Designing a nanobody against a DUF2624 protein

The target is a DUF2624 domain-containing protein from Bacillaceae.

Target sequence: MKIFENIINHKINNITSTELLKYSKQFKIKITNEEAVKLANHLNGRKVNIFKPNERAQLIREVAKLTSPATAKELNDLFNLFAEQ

Starting nanobody, numbered sequentially along its chain: QVQLQESGGGLVQPGGSLRLSCAASGFTFVFYAMSWVRQAPGEGREWVSYINAKGSTTYYADSVKGRFTIARDNVKNTLYLLMDSLKSDDTAVYYCARAASVRTRGRGLSNYGVWGQGTQVTVSS

Here is the predicted structure of the unmutated complex.
Amino acid sequence: MKIFENIINHKINNITSTELLKYSKQFKIKITNEEAVKLANHLNGRKVNIFKPNERAQLIREVAKLTSPATAKELNDLFNLFAEQ
Amino acid sequence: QVQLQESGGGLVQPGGSLRLSCAASGFTFVFYAMSWVRQAPGEGREWVSYINAKGSTTYYADSVKGRFTIARDNVKNTLYLLMDSLKSDDTAVYYCARAASVRTRGRGLSNYGVWGQGTQVTVSS
Repeated sequence: MKIFENIINHKINNITSTELLKYSKQFKIKITNEEAVKLANHLNGRKVNIFKPNERAQLIREVAKLTSPATAKELNDLFNLFAEQ
Repeated sequence: QVQLQESGGGLVQPGGSLRLSCAASGFTFVFYAMSWVRQAPGEGREWVSYINAKGSTTYYADSVKGRFTIARDNVKNTLYLLMDSLKSDDTAVYYCARAASVRTRGRGLSNYGVWGQGTQVTVSS
């Protein structure tokens, strides 16, 4: 299932603030326009692999600082959903 | 804009085979679990088969186990149902269905929020 992981990681590492806002509405994850811009900028060029637990956990800690602990928890739950497939 | 379009149905003799396809567009296919659901003449909708977003977990109704195979292609955004050893009881309109949300899974029909138009499968001697 490496194709699945590559598709998901690619979307995360290339996500725009506009896509973040659209996905946040679909996933019911609270994020402001300002937070979406900060997070998208943080992710670009990062090459995070959310299927590696240490990289996922570090990203989630950073999301908590850029947004909020509540938003980070919701994003972590979503990433765990994809990782547990 | 969000669409599921089934194809591959037709008339086939008992014991025959068909491959159904479902082309997805207007949403991010890789995020969602998918199912096939069928409706025989005069009947309610019956869940047939389920596949998770990754394609690693599949489930089948007892009536089709061992005869049908669900698969997905997350590059081409397409869902498949390979039907072998078809029986007259398999005659139905077959629908492609997408989970209502990325978190939704399971065989209950209320878990599905996007449906195709269906493709007719008729098994007749």

All structures and outcomes described here are computed predictions, plausible but untested by experiment.

Problem 1. Binder Asn52, in CDR2, hydrogen-bonds to target Gln85, which binder Ser56 only grazes. Could p.Asn52Asp with p.Ser56His cost the binder some of its predicted grip?

Solution. Yes, the modelled grip loosens greatly, and no reliable binding pose emerges. Gln85 ends the target chain shown, so its terminal carboxylate might repel aspartate. The parent sequence, meaning the best design so far, stays unchanged.

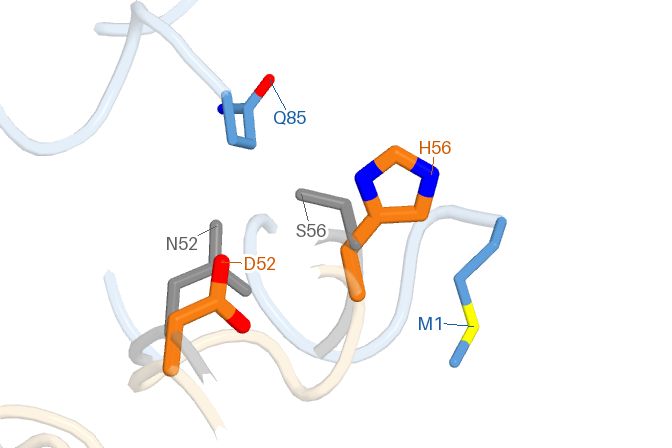
Binder p.Asn52Asp and p.Ser56His near target Met1 and Gln85, with old side chains gray, new ones orange and target residues blue. Dashes in these pictures mark polar contacts in a single prediction; a bond that most other predictions lack is treated as absent in the text.

Problem 2. Binder Asn52 and Ser56 face target Gln85, while binder Thr104, in CDR3, has no lasting contact. Is the variant with p.Asn52Ser, p.Ser56Gly and p.Thr104Ile predicted to bind more tightly than the parent sequence?

Solution. No, much less tightly. The binder cannot be placed with confidence. Serine may fall short of asparagine's reach and glycine may slacken the loop, but the effects cannot be separated.

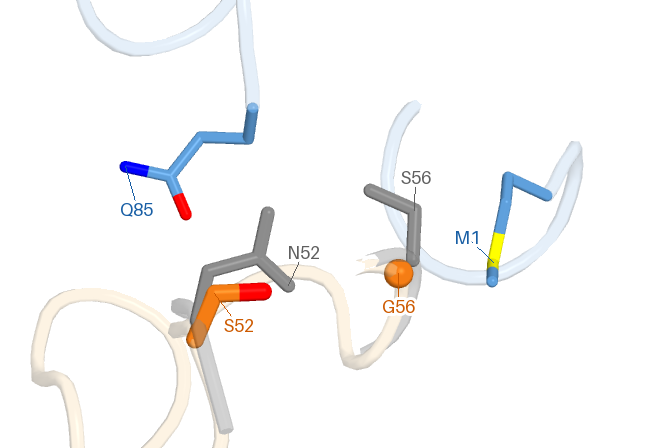
Binder p.Asn52Ser and p.Ser56Gly beside target Met1 and Gln85.

Problem 3. Binder Phe31, in CDR1, nestles among target Ile8, Lys11, Tyr23, Phe27 and Phe82. Binder Lys54 lies against target Phe4 and Gln85, its backbone hydrogen-bonding to the latter. Choose one label for p.Phe31Pro with p.Lys54Phe: beneficial, detrimental, or neutral.

Solution. Strongly detrimental in the prediction, with no dependable pose. Proline probably cannot fill the largely hydrophobic site that the phenyl ring occupies, and it also constrains the backbone.

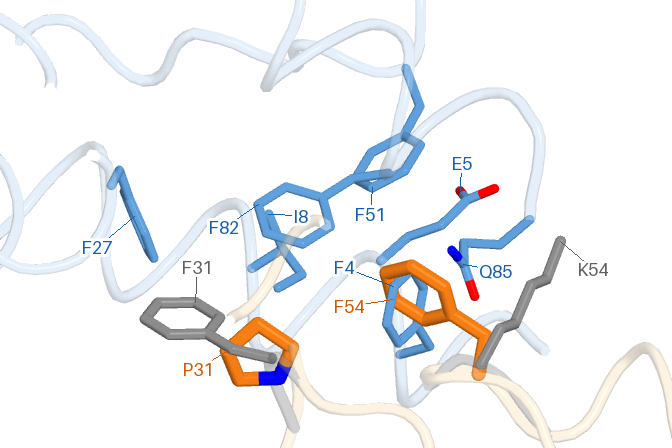
Binder p.Phe31Pro and p.Lys54Phe, overlaid on the parent pose, with target Phe4, Ile8, Phe27, Phe82 and Gln85.

Problem 4. Binder Asn52 and Lys54 both hydrogen-bond to target Gln85, and the lysine also meets target Phe4. True or false: relative to the parent sequence, p.Asn52Tyr with p.Lys54Leu would favor binding.

Solution. False; the pair is predicted to disfavor binding heavily. No clear arrangement results, perhaps because tyrosine crowds the target's chain end or branched leucine fits less well than flexible lysine.

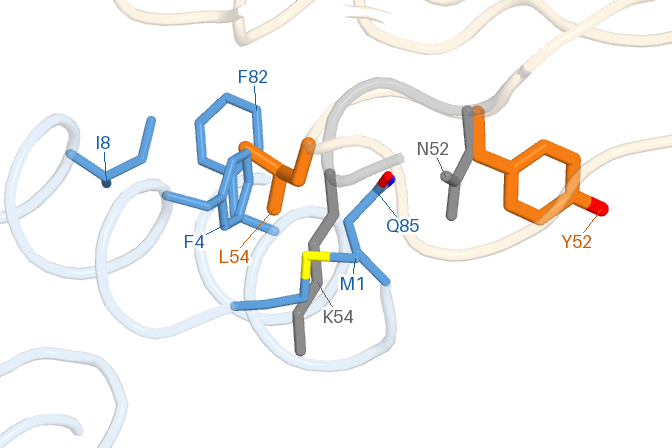
Binder p.Asn52Tyr and p.Lys54Leu, overlaid on the parent pose, near target Phe4, Phe82 and Gln85.

Problem 5. Binder Phe31 sits in the target's aromatic cluster, binder Asn52 bonds to target Gln85, and binder Arg103 hydrogen-bonds to the backbone of target Phe27. Could p.Phe31Asn, p.Asn52Asp and p.Arg103Phe together cost some grip?

Solution. Yes, the predicted grip loosens sharply, leaving the pose uncertain. One likely contributor is small, polar asparagine facing a surface suited to a large nonpolar ring.

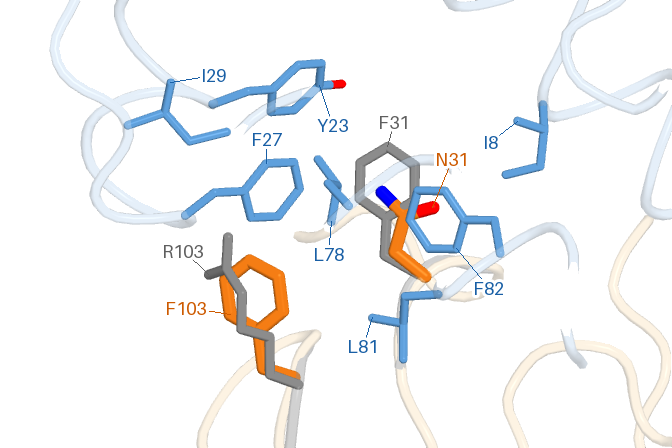
Binder p.Phe31Asn and p.Arg103Phe, overlaid on the parent pose, with target Tyr23, Phe27, Leu78 and Phe82.

Problem 6. Binder Gly55 has no consistent target partner, and binder Ser56 just brushes target Gln85. Does the variant with p.Gly55Ile and p.Ser56Leu bind more tightly in the model than the parent sequence?

Solution. No, far less tightly, and without a trustworthy pose. Lost contacts hardly explain this. The CDR2 turn may need a backbone shape that glycine adopts easily and isoleucine resists.

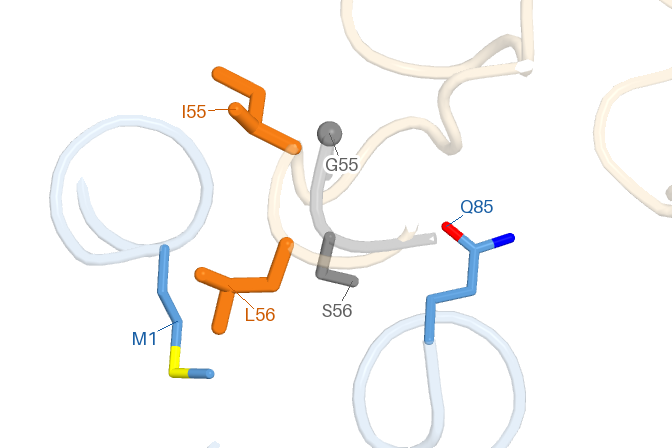
Binder p.Gly55Ile and p.Ser56Leu near target Met1 and Gln85.

Problem 7. Binder Lys54 contacts target Phe4 and Gln85, and binder Val102, in CDR3, rests against target Phe27. Is p.Lys54Thr with p.Val102Ile best labelled beneficial, detrimental, or neutral?

Solution. Detrimental, by a wide predicted margin, and the binder's placement is unresolved. Isoleucine adds only one carbon, so suspicion falls on threonine, which lacks the long chain that lysine lays against target Phe4.

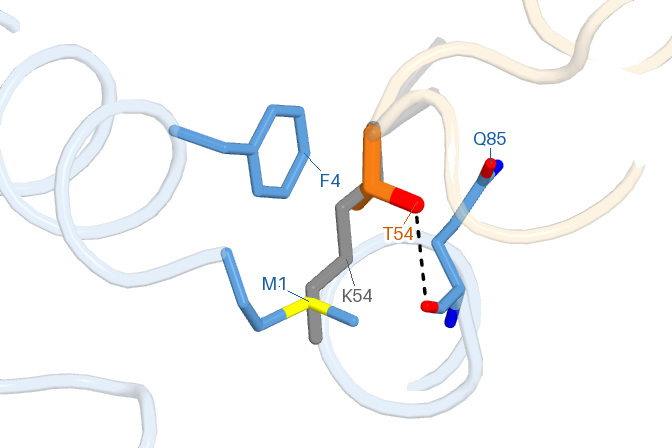
Binder p.Lys54Thr with target Met1, Phe4 and Gln85.

Problem 8. Binder Asn52 and the backbone of binder Ala53 hydrogen-bond to target Gln85, while binder Arg105 skims target Leu81 and Gln85. True or false: p.Asn52His, p.Ala53Thr and p.Arg105Met together would favor binding.

Solution. False; computed binding is much worse, with no convincing pose. A ring at position 52 beside a branched residue at 53 may distort the loop that holds target Gln85.

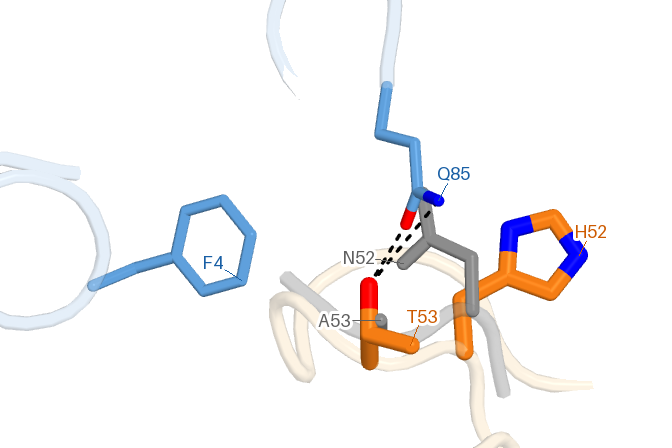
Binder p.Asn52His and p.Ala53Thr beside target Phe4 and Gln85.

Problem 9. Binder Ser56 lightly touches target Gln85, and binder Val102 leans on target Phe27. Could p.Ser56Tyr with p.Val102Tyr weaken the binder's grip?

Solution. Yes, the expected grip is far weaker. The model settles on no firm pose, possibly because one or both sites lack room for a tyrosine ring.

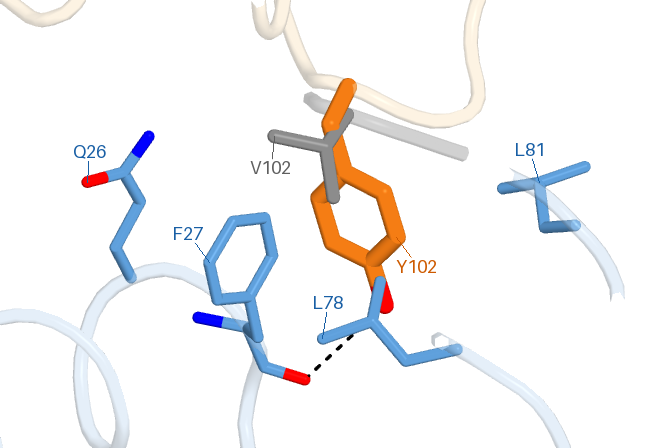
Binder p.Val102Tyr among target Gln26, Phe27, Leu78 and Leu81.

Problem 10. Binder Val30 fits against target Phe4, Ile7 and Ile8, next to binder Phe31 in the aromatic cluster. Binder Ala53 bonds through its backbone to target Gln85. Do p.Val30Phe, p.Phe31Leu and p.Ala53His give tighter predicted binding than the parent sequence?

Solution. No, much weaker binding, with no reliable geometry. Both CDR1 positions stay hydrophobic, which suggests that shape matters too, although the histidine could also be responsible.

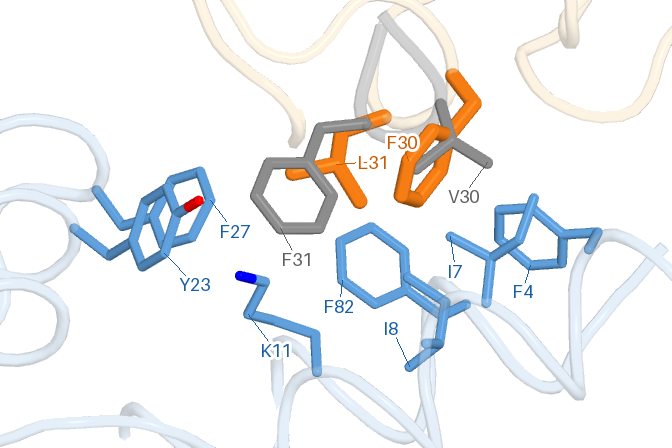
Binder p.Val30Phe and p.Phe31Leu with target Phe4, Ile7, Ile8, Tyr23 and Phe82.

Problem 11. Binder Ala53 holds target Gln85 only through its backbone, and binder Arg105 scarcely reaches target Leu81 and Gln85. Choose one label for p.Ala53Gln with p.Arg105Thr: beneficial, detrimental, or neutral.

Solution. Beneficial in the prediction, and both substitutions enter the parent sequence. Binder Gln53 keeps the backbone bond, adds a side-chain hydrogen bond to target Gln85, and presses against that residue and target Phe4. Binder Ser56 gains a hydrogen bond to the backbone of target Gln85, while binder Thr105 makes no stable contact. Glutamine's reach and polar tip plausibly explain the gain, though the trial does not isolate it.

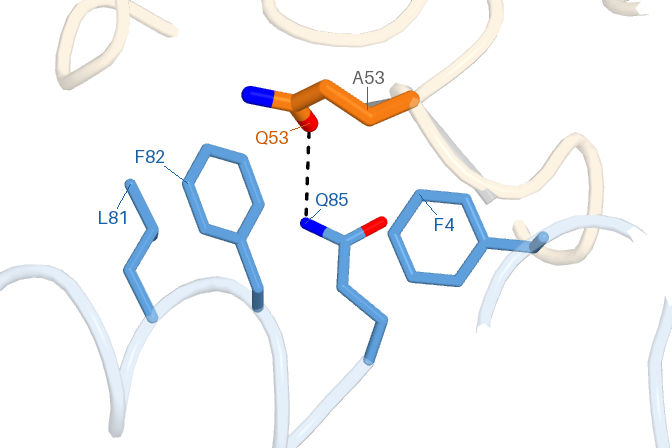
Binder p.Ala53Gln with target Phe4, Leu81, Phe82 and Gln85.

Problem 12. Binder Phe31 now contacts target Ile8, Tyr23, Phe27 and Phe82, and binder Arg103 still bonds to the backbone of target Phe27. True or false: p.Phe31His with p.Arg103His would favor binding over the new parent sequence.

Solution. False; the model strongly disfavors the pair and finds no secure pose. Histidine keeps a ring at position 31, but probably one too small and polar for these neighbors.

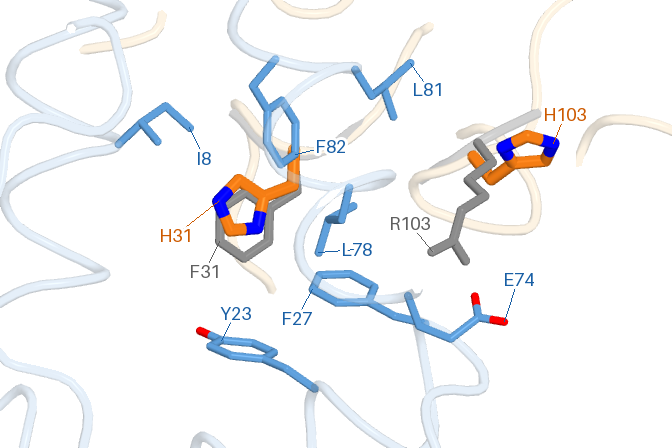
Binder p.Phe31His and p.Arg103His, overlaid on the parent pose, with target Tyr23, Phe27, Leu78 and Phe82.

Problem 13. Binder Val30 meets target Phe4, Ile7 and Ile8, binder Tyr32 hydrogen-bonds to target Gln26, and binder Val102 touches target Phe27. Could p.Val30Phe, p.Tyr32Gln and p.Val102Met cost some grip?

Solution. Yes, much of the predicted grip goes, along with any definite pose. Both variants with phenylalanine at position 30 fare badly, hinting at crowding against the target helix, but neither tests it alone.

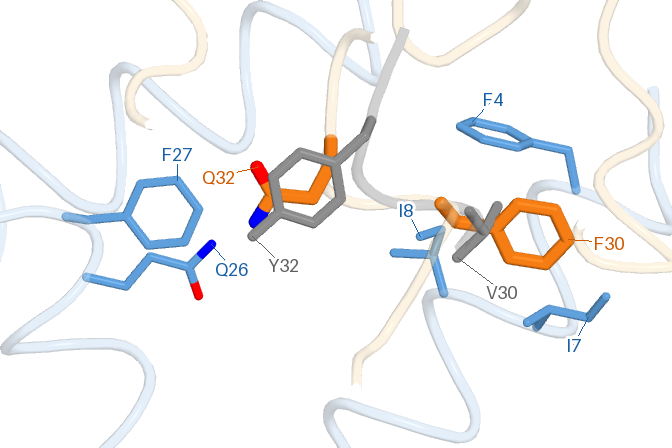
Binder p.Val30Phe and p.Tyr32Gln near target Phe4, Ile7, Ile8, Gln26 and Phe27.

Problem 14. Binder Val102 rests on target Phe27, while binder Asn111, also in CDR3, has no regular partner. Is the variant with p.Val102Ile and p.Asn111Gly expected to bind more tightly than the parent sequence?

Solution. Yes, more tightly, and both substitutions carry forward. Binder Ile102 spans target Phe27, Leu78, Leu81 and Phe82, while binder Gly111 has no persistent contact. The backbone of binder Thr28 gains a hydrogen bond to target Tyr23, and binder Asn52 loses its bond to target Gln85. Broader hydrophobic contact may help, or glycine may let the loop settle differently. Isoleucine's presence here also points toward p.Lys54Thr as the liability in trial 7.

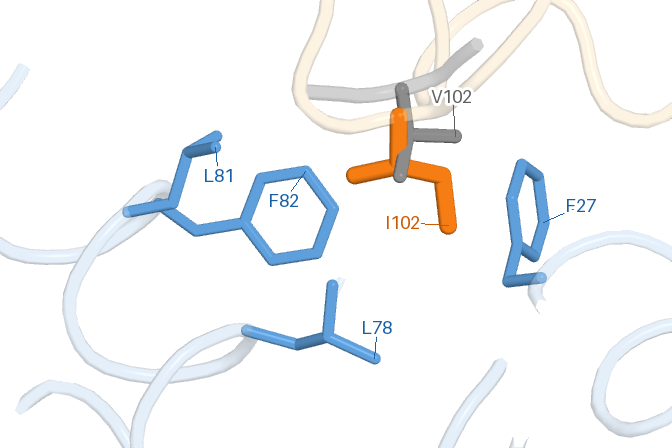
Binder p.Val102Ile among target Phe27, Leu78, Leu81 and Phe82.

Problem 15. Binder Ile102 covers that hydrophobic patch, and binder Arg98 grazes target Gln26. Binder Arg103 now forms a salt bridge with target Glu74 and lies along target Leu78 and Leu81. Are p.Arg98Ile, p.Ile102Val and p.Arg103Lys together beneficial, detrimental, or neutral?

Solution. Severely detrimental in the model, with no credible pose. Valine serves in earlier parents and lysine keeps the charge, so the contacts explain little. Binder Arg98 may support the shape of CDR3 from its base.

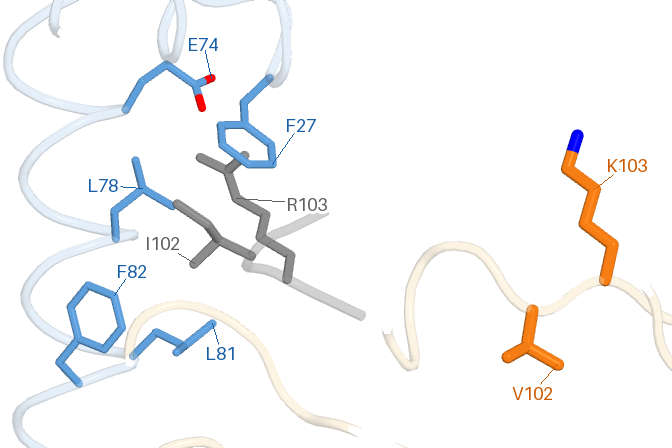
Binder p.Ile102Val and p.Arg103Lys, overlaid on the parent pose, with target Phe27, Glu74, Leu78 and Leu81.

Problem 16. Binder Ile102 and Arg103 share target Leu78 and Leu81, and the arginine pairs with target Glu74. True or false: p.Ile102Asn with p.Arg103Tyr would favor binding.

Solution. False; predicted binding is about the same, and the parent sequence stays. Binder Asn102 only brushes target Phe27, Leu78 and Leu81, and binder Tyr103 finds no steady partner. However, binder Gln53 reaches target Phe82, and binder Lys54 gains a hydrogen bond to the backbone of target Gln85. These CDR2 gains may offset the CDR3 losses.

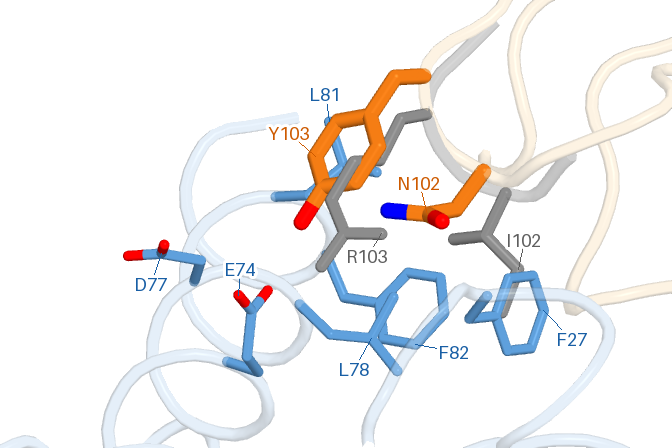
Binder p.Ile102Asn and p.Arg103Tyr near target Phe27, Glu74, Leu78 and Leu81.

Problem 17. Binder Thr28 touches target Lys11 and hydrogen-bonds to target Tyr23 through both side chain and backbone. Binder Phe31 contacts target Ile8, Lys11, Tyr23 and Phe82. Could p.Thr28Ala with p.Phe31Asn loosen the grip?

Solution. Yes, the computed grip loosens drastically, and the pose becomes doubtful. Removing both a bonding hydroxyl and a large ring probably leaves CDR1 poorly anchored.

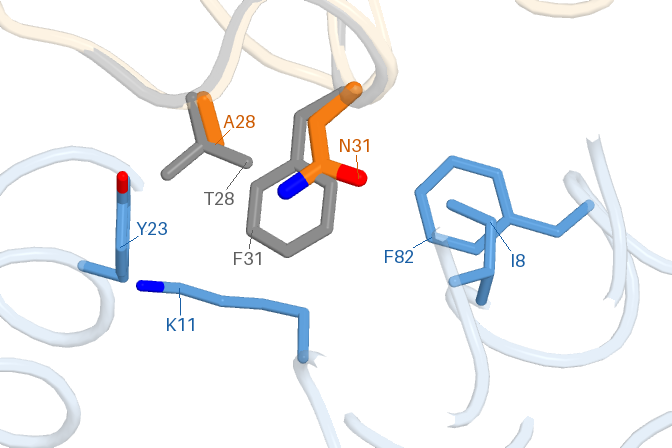
Binder p.Thr28Ala and p.Phe31Asn, overlaid on the parent pose, with target Ile8, Lys11, Tyr23 and Phe82.

Problem 18. Binder Ser56 hydrogen-bonds to the backbone of target Gln85, and binder Arg103 engages target Glu74, Leu78 and Leu81. Does the variant with p.Ser56Asp and p.Arg103Ile bind more tightly than the parent sequence?

Solution. No, it is predicted to bind far less tightly. Binder Asp56 hardly meets target Gln85, and binder Ile103 contacts target Phe27 and Leu81 without a salt bridge. Binder Thr28 loses its backbone bond to target Tyr23, and binder Ile102 slips off target Leu81. Since trial 16 tolerates losing the salt bridge, aspartate near the target's terminal carboxylate is a plausible cause.

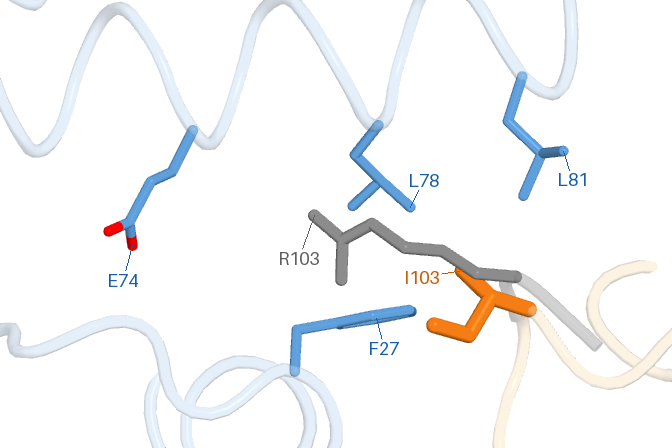
Binder p.Arg103Ile with target Phe27, Glu74, Leu78 and Leu81.

Problem 19. Binder Gln53 and Lys54 each lie against target Phe4 and Gln85 and hydrogen-bond to the latter. Binder Ile102 covers target Phe27, Leu78, Leu81 and Phe82. Choose one label for p.Gln53Leu, p.Lys54Arg and p.Ile102Val together: beneficial, detrimental, or neutral.

Solution. Beneficial in the prediction, and all three are kept. Binder Leu53 contacts target Phe4, Phe82 and Gln85, its backbone bonding to that glutamine. Binder Arg54 retains lysine's packing, forms a salt bridge with target Glu5 and hydrogen-bonds to the backbone of target Gln85. Binder Val102 keeps only target Leu81 and Phe82. Nonpolar leucine between aromatic rings and the new charge pair probably outweigh that smaller footprint.

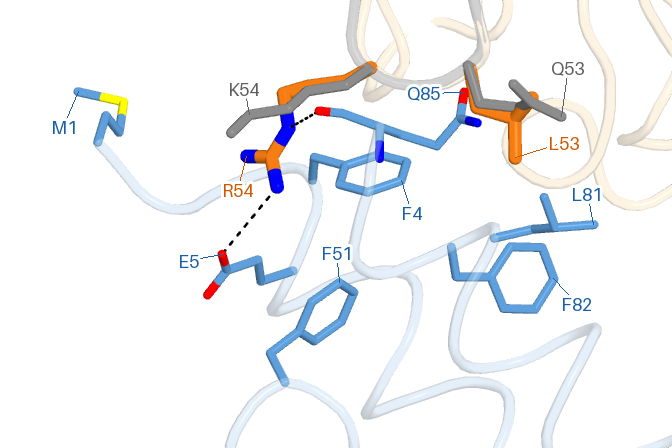
Binder p.Gln53Leu and p.Lys54Arg with target Phe4, Glu5, Phe82 and Gln85.

The design from trial 19 is the best overall, with a confidently modelled interface and far better predicted binding than the start. Its net substitutions are p.Ala53Leu, p.Lys54Arg, p.Arg105Thr and p.Asn111Gly.

Final sequence: QVQLQESGGGLVQPGGSLRLSCAASGFTFVFYAMSWVRQAPGEGREWVSYINLRGSTTYYADSVKGRFTIARDNVKNTLYLLMDSLKSDDTAVYYCARAASVRTTGRGLSGYGVWGQGTQVTVSS

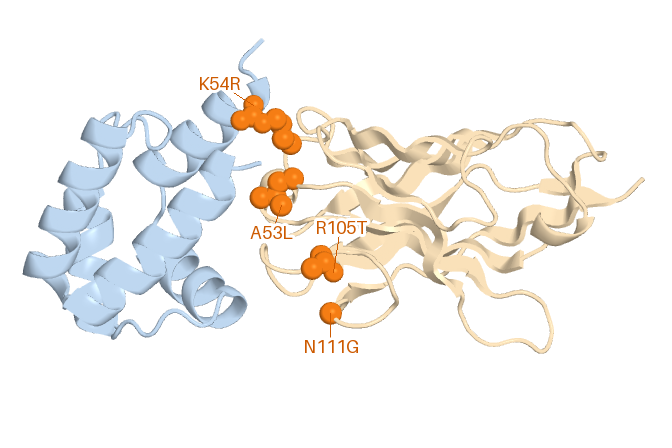
The final complex, with the target pale blue, the binder pale orange and side chains that differ from the start as orange spheres.

The predictions favor an unchanged CDR1. Binder Thr28 and Tyr32 supply hydrogen bonds to target Tyr23 and Gln26 respectively, compact binder Val30 fits target Phe4, Ile7 and Ile8, and binder Phe31 fills the aromatic cluster.

In CDR2, they favor leucine at 53 against target Phe4 and Phe82, and a long, positive side chain at 54 that reaches target Glu5, with both holding target Gln85. In CDR3, valine or isoleucine at 102 suits target Leu81 and Phe82, while the salt bridge from position 103 appears dispensable.

The predictions disfavor variants that replace binder Phe31, Asn52, Gly55 or Arg98, enlarge position 30, remove the charge at 54, or put bulk or negative charge at 56. Because every trial combines substitutions, these preferences for single positions remain inferences.